# Substitutions in a nanobody against a PqqD family protein

The target is a PqqD family protein from Actinomycetes.

Target sequence: MSLLQLGNDAILDTTDGVGIILDTREGVYFQLNPTATLMVQTAMTCETEAEALRQLEQRIDASPEQLRAGLTKLIGQLTEHRLLARTDAAR

Starting nanobody, numbered sequentially along the chain: QVQLQESGGGLVQAGGSLRLSCTTSGFTFGDFPISWFRQAPGEEREFVGAIDWYEGSTDYADSVKGRFTISRDNAKNTFYLQMNSLKTEDTAVYYCAAKDGIYRVGSDEYDYWGQGTQVTVSS

Predicted starting complex, target first:
């Protein structure tokens, strides 16, 4: 189970390294800047925040504190827009 | 966490010029779009123009096209609004606003707003 899972109605397209998420339920789409795209892709392949942050440190020139804040903000934005899968461990 | 601060406002005579600055600070996801808005007393906030992060493409409201220019200095984390041929109807508080991270395309919702800077154009 990955740290971040998109909902069934959300489709991520990263063809140009710039992410677009299509919300098929509402018929709208979202744009992500390049760093946010990388963070989403990384979090979708990692099981824990610690694993995701470790990988991001290798790819992004930012302090660990900045990476954690960015990841937290990103997840919050995805939640606010209802783009994440609902988890049974909803804490 | 991103903070925006406008500056450069003031009093100017009609036909004059003024350059506003919008300086960004704090953590960002890198380059992000910036828009300028303005609001006159008793009126709704009005879109003035925007500059995207990708190629620096700009878009302007019809009322300011040809007179206003938005530019960016990445080394200084600063955006500019150059206002030429100012008219009394340009009098307003000017705001810069930013979207960072993930944003809905076509939305006028912005994550961060500056405090505003007053521009007053006298006849």
């Amino acid at each position: 189970m990955s740290l971040l899972q998109l909902g069934n109605d959300a489709i991520l397209d990263t063809t140009d390294g710039v992410g677009i998420i299509l919300d098929t339920r509402e018929g709208v789409y979202f744009q992500l800047n390049p760093t946010a795209t990388l963070m989403v892709q990384t979090a979708m392949t990692c099981e824990t925040e610690a694993e995701a942050l470790r990988q991001l440190e290798q790819r992004i020139d930012a302090s660990p504190e900045q990476l954690r804040a960015g990841l937290t903000k990103l997840i919050g934005q995805l939640t606010e827009h209802r783009l994440l899968a609902r988890t049974d461990a909803a804490r | 966490q991103v903070q925006l601060q406008e500056s450069g406002g003031g009093l100017v005579q009609a036909g004059g010029s003024l350059r506003l600055s919008c300086t960004t600070s704090g953590f960002t996801f890198g380059d992000f779009p910036i828009s300028w808005f303005r609001q006159a007393p008793g009126e709704e906030r009005e879109f003035v123009g925007a500059i995207d992060w990708y190629e620096g493409s700009t878009d302007y409201a019809d009322s300011v096209k040809g007179r206003f220019t938005i530019s960016r200095d990445n080394a200084k984390n600063t955006f500019y609004l150059q206002m030429n041929s100012l008219k009394t109807e340009d009098t307003a508080v000017y705001y810069c606003a930013a979207k960072d991270g993930i944003y809905r395309v076509g939305s006028d919702e912005y994550d961060y707003w500056g405090q505003g800077t007053q521009v007053t154009v006298s006849s």

Every structure and binding change here is a computed prediction, not a measurement.

## Round 1: F29→Q, I102→H, R104→M

How would you describe the impact of these substitutions on binding?

Result: Strongly negative, the prediction says. In the baseline, here the starting nanobody, I102 in CDR3 nestles against target F30, L32, L74 and L78, while binder F29 meets target M39 and binder R104 lies on target V28 and F30. The variant cannot be placed reliably. Polar histidine plausibly suits that greasy patch poorly, but any of the three could contribute.

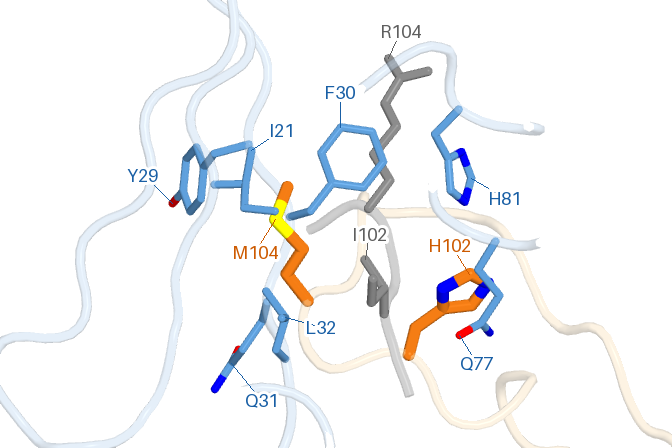
R104→M and I102→H are overlaid on the baseline pose, with old side chains gray, new ones orange, and target residues including F30, L32 and Q77 blue. In every panel, a dashed line is a polar contact in that particular model; the text follows the consensus of the predictions, so the two can differ.

## Round 2: F29→E, D31→L, V105→A

Do these substitutions render the nanobody less effective at binding?

Result: No; about equally effective, as modelled. Binder E29 gives up packing against target T35 and M39 for I60, and binder L31 only grazes target N33. Binder A105 loses target F30 but keeps the backbone hydrogen bond to target Y29, which may explain why a smaller side chain is tolerated. The baseline stays.

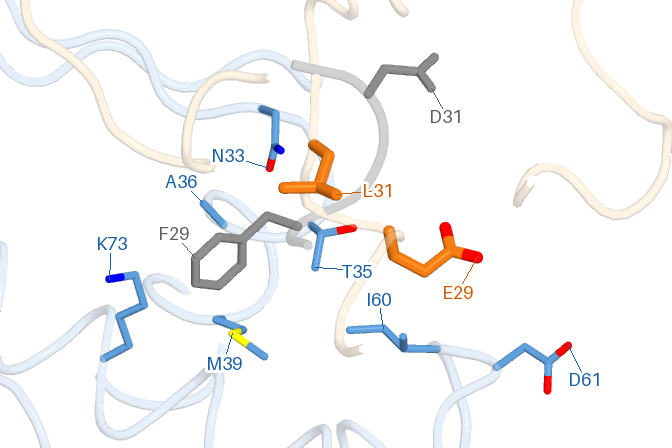
F29→E and D31→L appear with target N33, T35, M39 and I60.

## Round 3: F27→L, Y103→F, Y112→L

Does this trio make the binder stickier to the target?

Result: No, it is predicted to be about equally sticky, and is not kept. Binder L27 still touches target Q66, and binder F103 preserves both packing and backbone pairing with target Q31, so the hydroxyl seems dispensable. Binder position 112 loses its hydrogen bond to target K73, but binder D111 gains a salt bridge to that lysine, perhaps compensating.

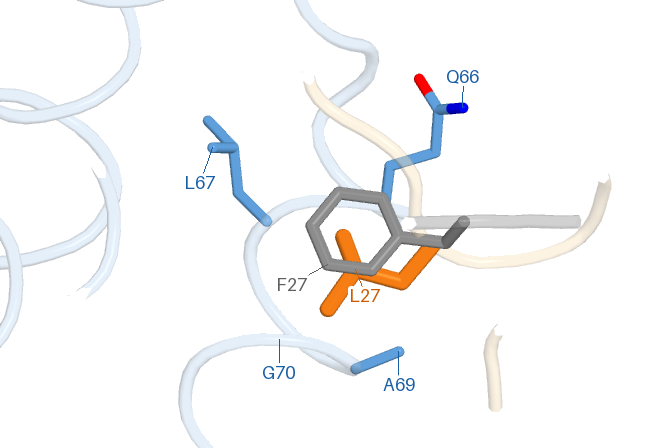
F27→L is shown with target Q66, A69 and G70.

## Round 4: W53→Y, D100→E

Assuming this variant were built, would it beat the baseline at binding?

Result: Probably not; they are computed to be about even, so the baseline stands. Binder Y53 gains hydrogen bonds to the backbone of target L32 and N33 but leaves target V18. Binder E100 lacks the aspartate's salt bridge to target K73. Gains and losses may cancel.

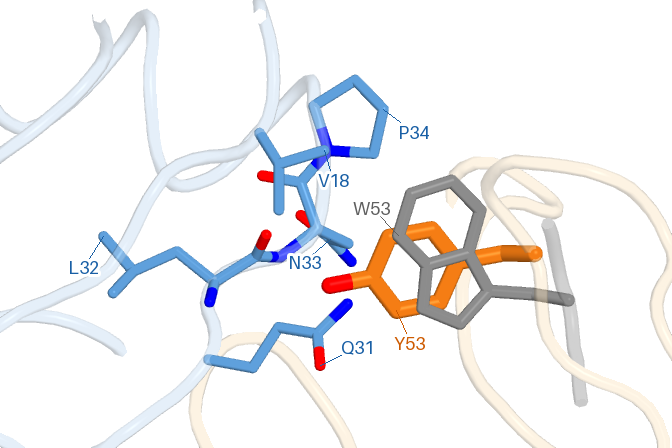
W53→Y appears with target V18, L32, N33 and P34.

## Round 5: R104→T, V105→D, Y112→W

Is this a variant we would regret ordering?

Result: Probably; predicted binding gets much worse. In the baseline, R104 and V105 cover target strand residues V28, Y29 and F30, and binder Y112 hydrogen-bonds to target K73. No trustworthy pose emerges for the variant, so we can only suspect that a carboxylate beside aromatic rings, or a shorter side chain at 104, is costly.

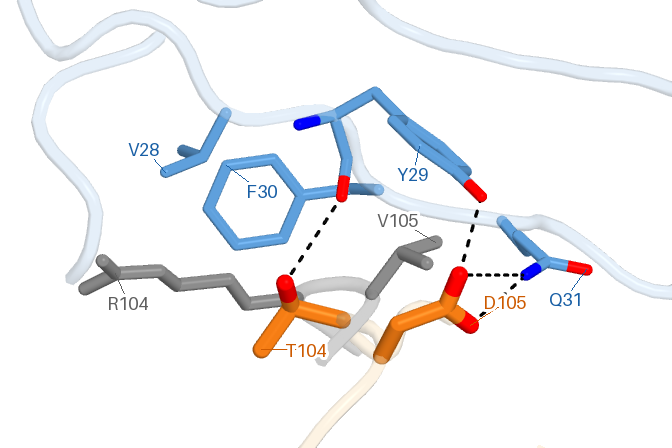
V105→D and R104→T are shown with target V28, Y29 and F30.

## Round 6: G30→Y, I102→K, Y103→K

Is this combination favourable or unfavourable for binding?

Result: Highly unfavourable, by prediction, with no dependable pose. Binder G30, which only brushed target N33, acquires a bulky ring. Lysines replace binder I102, on the hydrophobic patch, and Y103, against target Q31. Burying a charge at 102 is a likely penalty, though it is not tested alone.

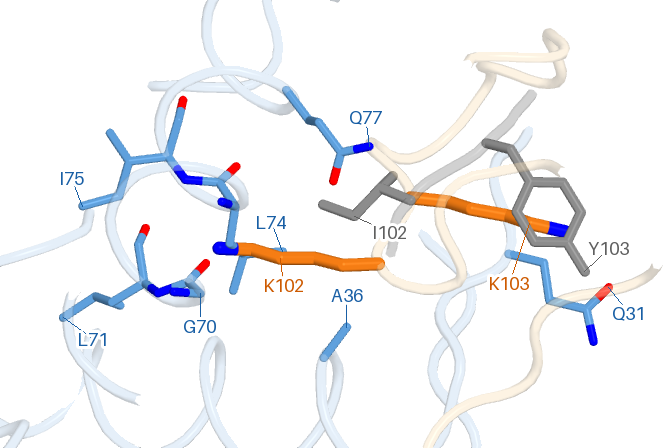
I102→K and Y103→K are overlaid on the baseline pose with target Q31, L74 and Q77.

## Round 7: D31→L, G101→P, E109→P

What impact would you expect these substitutions to have on binding?

Result: Positive, according to the prediction, and all three enter the baseline. The pose shifts. Binder L31 keeps its backbone hydrogen bond to target N33 and adds packing against the target helices at T35, A36 and G70. Binder P101 retains backbone pairing with target N33 and now rests on target Q77, while binder P109 makes no lasting contact. Elsewhere, binder F32 settles against target K73.

Leucine offers nonpolar surface that aspartate lacks, and proline may stiffen CDR3. Yet L31 made little contact in round 2, so its role seems to depend on its neighbours.

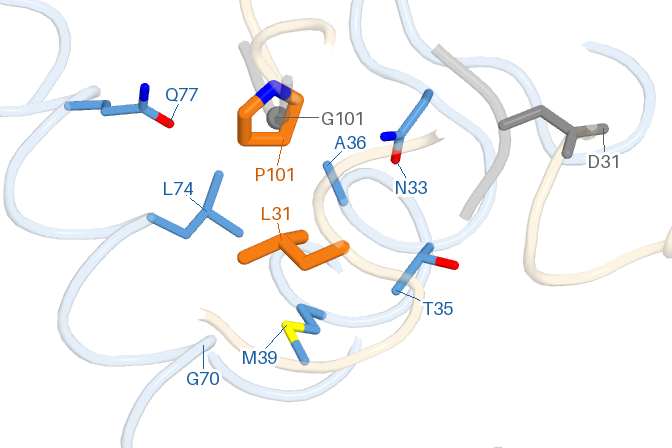
G101→P and D31→L appear with target N33, T35, A36, G70 and Q77.

## Round 8: L31→S, P101→L

Does this pair make the nanobody a less effective binder?

Result: Yes, less effective, as computed. Binder S31 keeps the backbone bond but no longer reaches target A36 or G70. Binder L101 trades target Q77 for A36, M39, K73 and L74. That added packing apparently cannot replace leucine's bulk at 31, proline's rigidity at 101, or both.

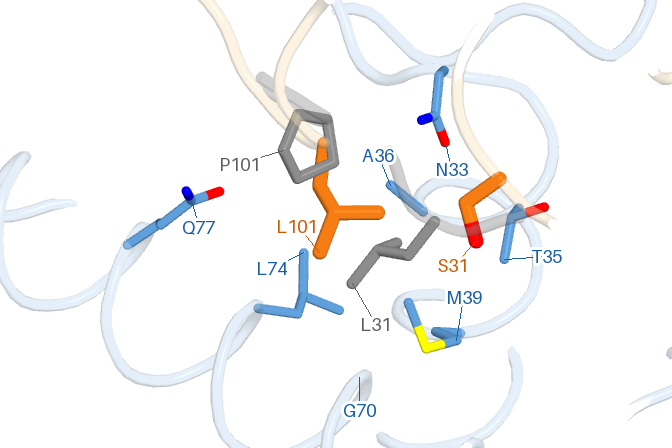
P101→L and L31→S are shown with target N33, A36, M39 and L74.

## Round 9: G30→N, F32→Q, Y103→S

Is the binder any stickier with these substitutions?

Result: No, it is expected to be less sticky. Binder N30 picks up target Q66, but binder Q32 loses the packing on target K73. Binder S103 holds target Q31 through the backbone alone. Removing two aromatic rings probably sacrifices useful contact surface.

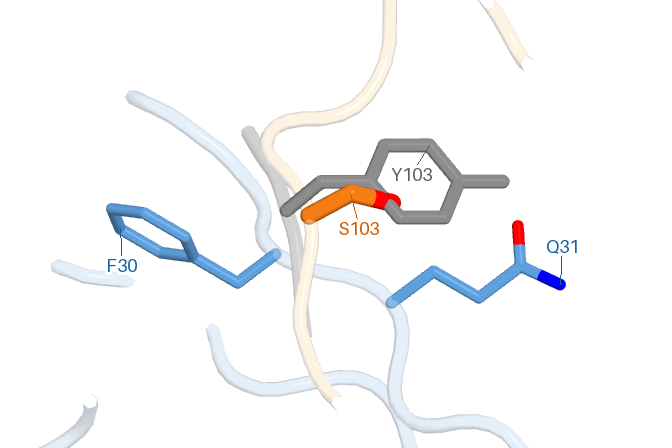
Y103→S appears with target F30 and Q31.

## Round 10: F32→N, D52→N

If we built this variant, would it outdo the baseline?

Result: Probably not; it is predicted to fall short. Binder N32 hydrogen-bonds to target K73 where phenylalanine packed, and binder N52 loses contact with target P34. A ring against the lysine's hydrocarbon stem may be worth more than an exposed hydrogen bond, although position 52 could also matter.

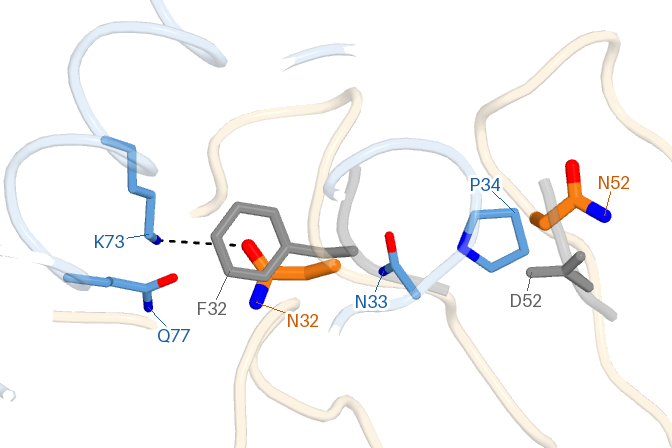
F32→N and D52→N are shown with target P34 and K73.

## Round 11: L31→R, I102→M

Would we regret ordering this pair, binding-wise?

Result: Probably; modelled binding gets worse. Binder R31 contacts target D61, abandoning the bond to target N33 and the helix packing. Binder M102 keeps isoleucine's partners and adds target L83. The contacts point toward position 31 as the cause, without clearing methionine.

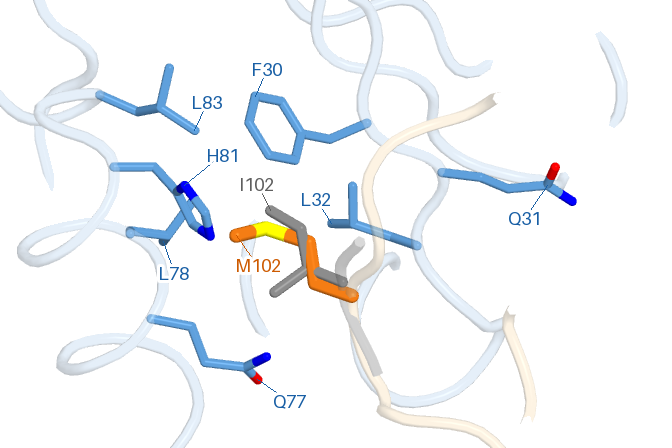
I102→M appears with target F30, L32, L78, H81 and L83.

## Round 12: Y54→F, P101→G, Y103→G

Would you call these substitutions favourable or unfavourable?

Result: Very unfavourable for predicted binding. Both binder glycines keep their backbone bonds, but G101 loses packing on target Q77 and G103 loses the side-chain contacts with target Q31. Binder F54 exchanges target I60 for T35. Two glycines may also leave CDR3 floppier and costlier to fix in place.

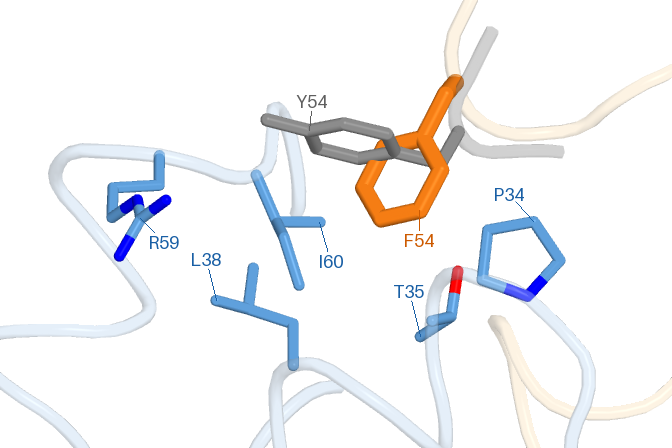
Y54→F is shown with target P34, T35, L38 and I60.

## Round 13: P33→D, W53→L

How would you judge the effect of this pair on binding?

Result: Strongly positive in the prediction, and both join the baseline. Binder W53 only skimmed target I60 and D61, whereas L53 sits against target T35 and I60. Binder D33 has less contact with target N33 than proline had, so its contacts explain no gain.

Binder F27 also gains target A69 and K73, and binder framework residue R72 bonds to the backbone of target D61. The smaller leucine may let the surfaces fit better, but neither substitution is isolated.

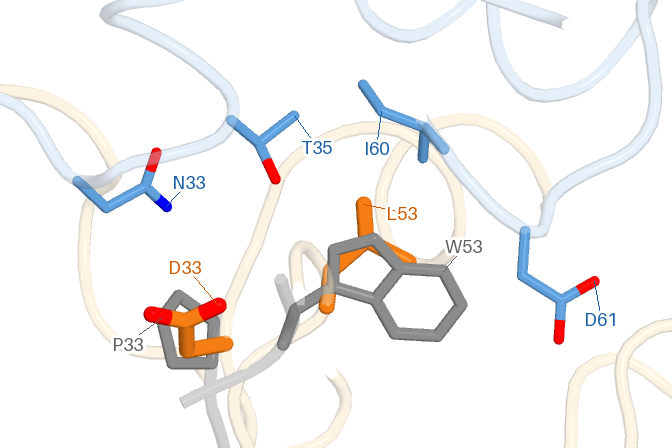
W53→L and P33→D appear with target N33, T35, I60 and D61.

## Round 14: F32→Q, Y54→F

Do these substitutions leave the binder less effective?

Result: Yes, far less effective, as modelled. Binder Q32 hardly reaches target K73, and binder F27 and L31 lose that lysine too. Without a hydroxyl, binder F54 cannot make tyrosine's hydrogen bond to target R59, and it also leaves target L38. Either set of losses could drive the decline.

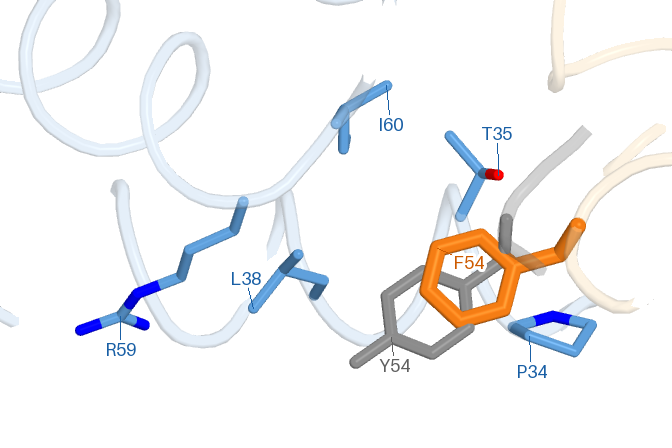
Y54→F is shown with target P34, L38 and R59.

## Round 15: F27→Y, Y54→E, I102→N

Will these three make the binder stickier?

Result: No, much less sticky, by computation. The nanobody adopts a different pose. Its N102 leaves the patch around target F30 and L32 for P34, T35 and I60, near where binder Y54 sat. Binder E54 moves to target Q66, and binder Y27 to target Q31, L32 and N33. Making two packing residues strongly polar plausibly undoes the earlier arrangement.

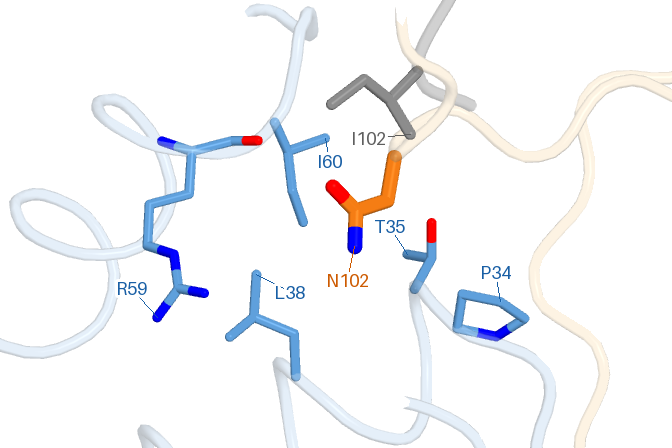
I102→N appears with target P34, T35 and I60, with the old binder overlaid on the new pose.

## Round 16: G26→S, G30→L, L31→D

Once built, would this variant bind better than the baseline?

Result: Probably not; it is expected to fall far short. Binder D31 loses leucine's backbone bond to target N33 and its packing on target A36, G70, K73 and L74. Binder L30 reaches target G70, while binder S26 makes no stable contact. Charge probably fits this largely nonpolar spot poorly, though replacing the glycines could also reshape CDR1.

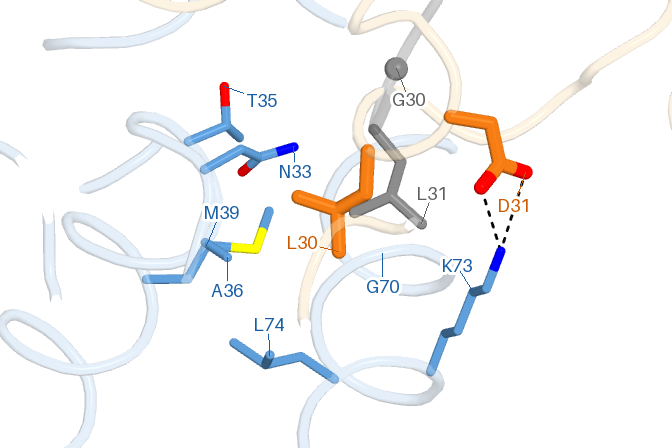
L31→D and G30→L appear with target N33, A36, G70 and L74, with the old binder overlaid on the new pose.

## What this target wants from a binder

The best design comes from round 13 and is predicted to bind far better than the start. It carries D31→L, P33→D, W53→L, G101→P and E109→P.

Final sequence: QVQLQESGGGLVQAGGSLRLSCTTSGFTFGLFDISWFRQAPGEEREFVGAIDLYEGSTDYADSVKGRFTISRDNAKNTFYLQMNSLKTEDTAVYYCAAKDPIYRVGSDPYDYWGQGTQVTVSS

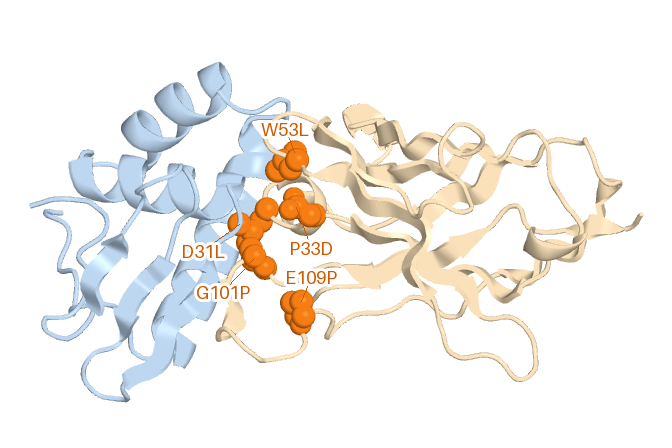
The whole final complex shows the target in pale blue and the binder in pale orange, with side chains that differ from the start as orange spheres.

The predictions favor a CDR3 whose backbone at 101, 103 and 105 pairs with target N33, Q31 and Y29. Along that binder loop they prefer proline at 101, hydrophobic isoleucine at 102 and an aromatic ring at 103, with the long R104 lying across target V28 and F30.

Against the target helices, they favor binder leucine at 31 and phenylalanine at 32, both touching target K73. In CDR2, they favor leucine at 53 against target T35 and I60, and tyrosine at 54 to pack and to bond with target R59.

Because the substitutions come in groups, each preference is an inference. On that footing, the predictions advise against charged or small polar residues at binder 31, polar amides at 32, polar or charged residues at 102, and removing the ring at 103 or the tyrosine at 54.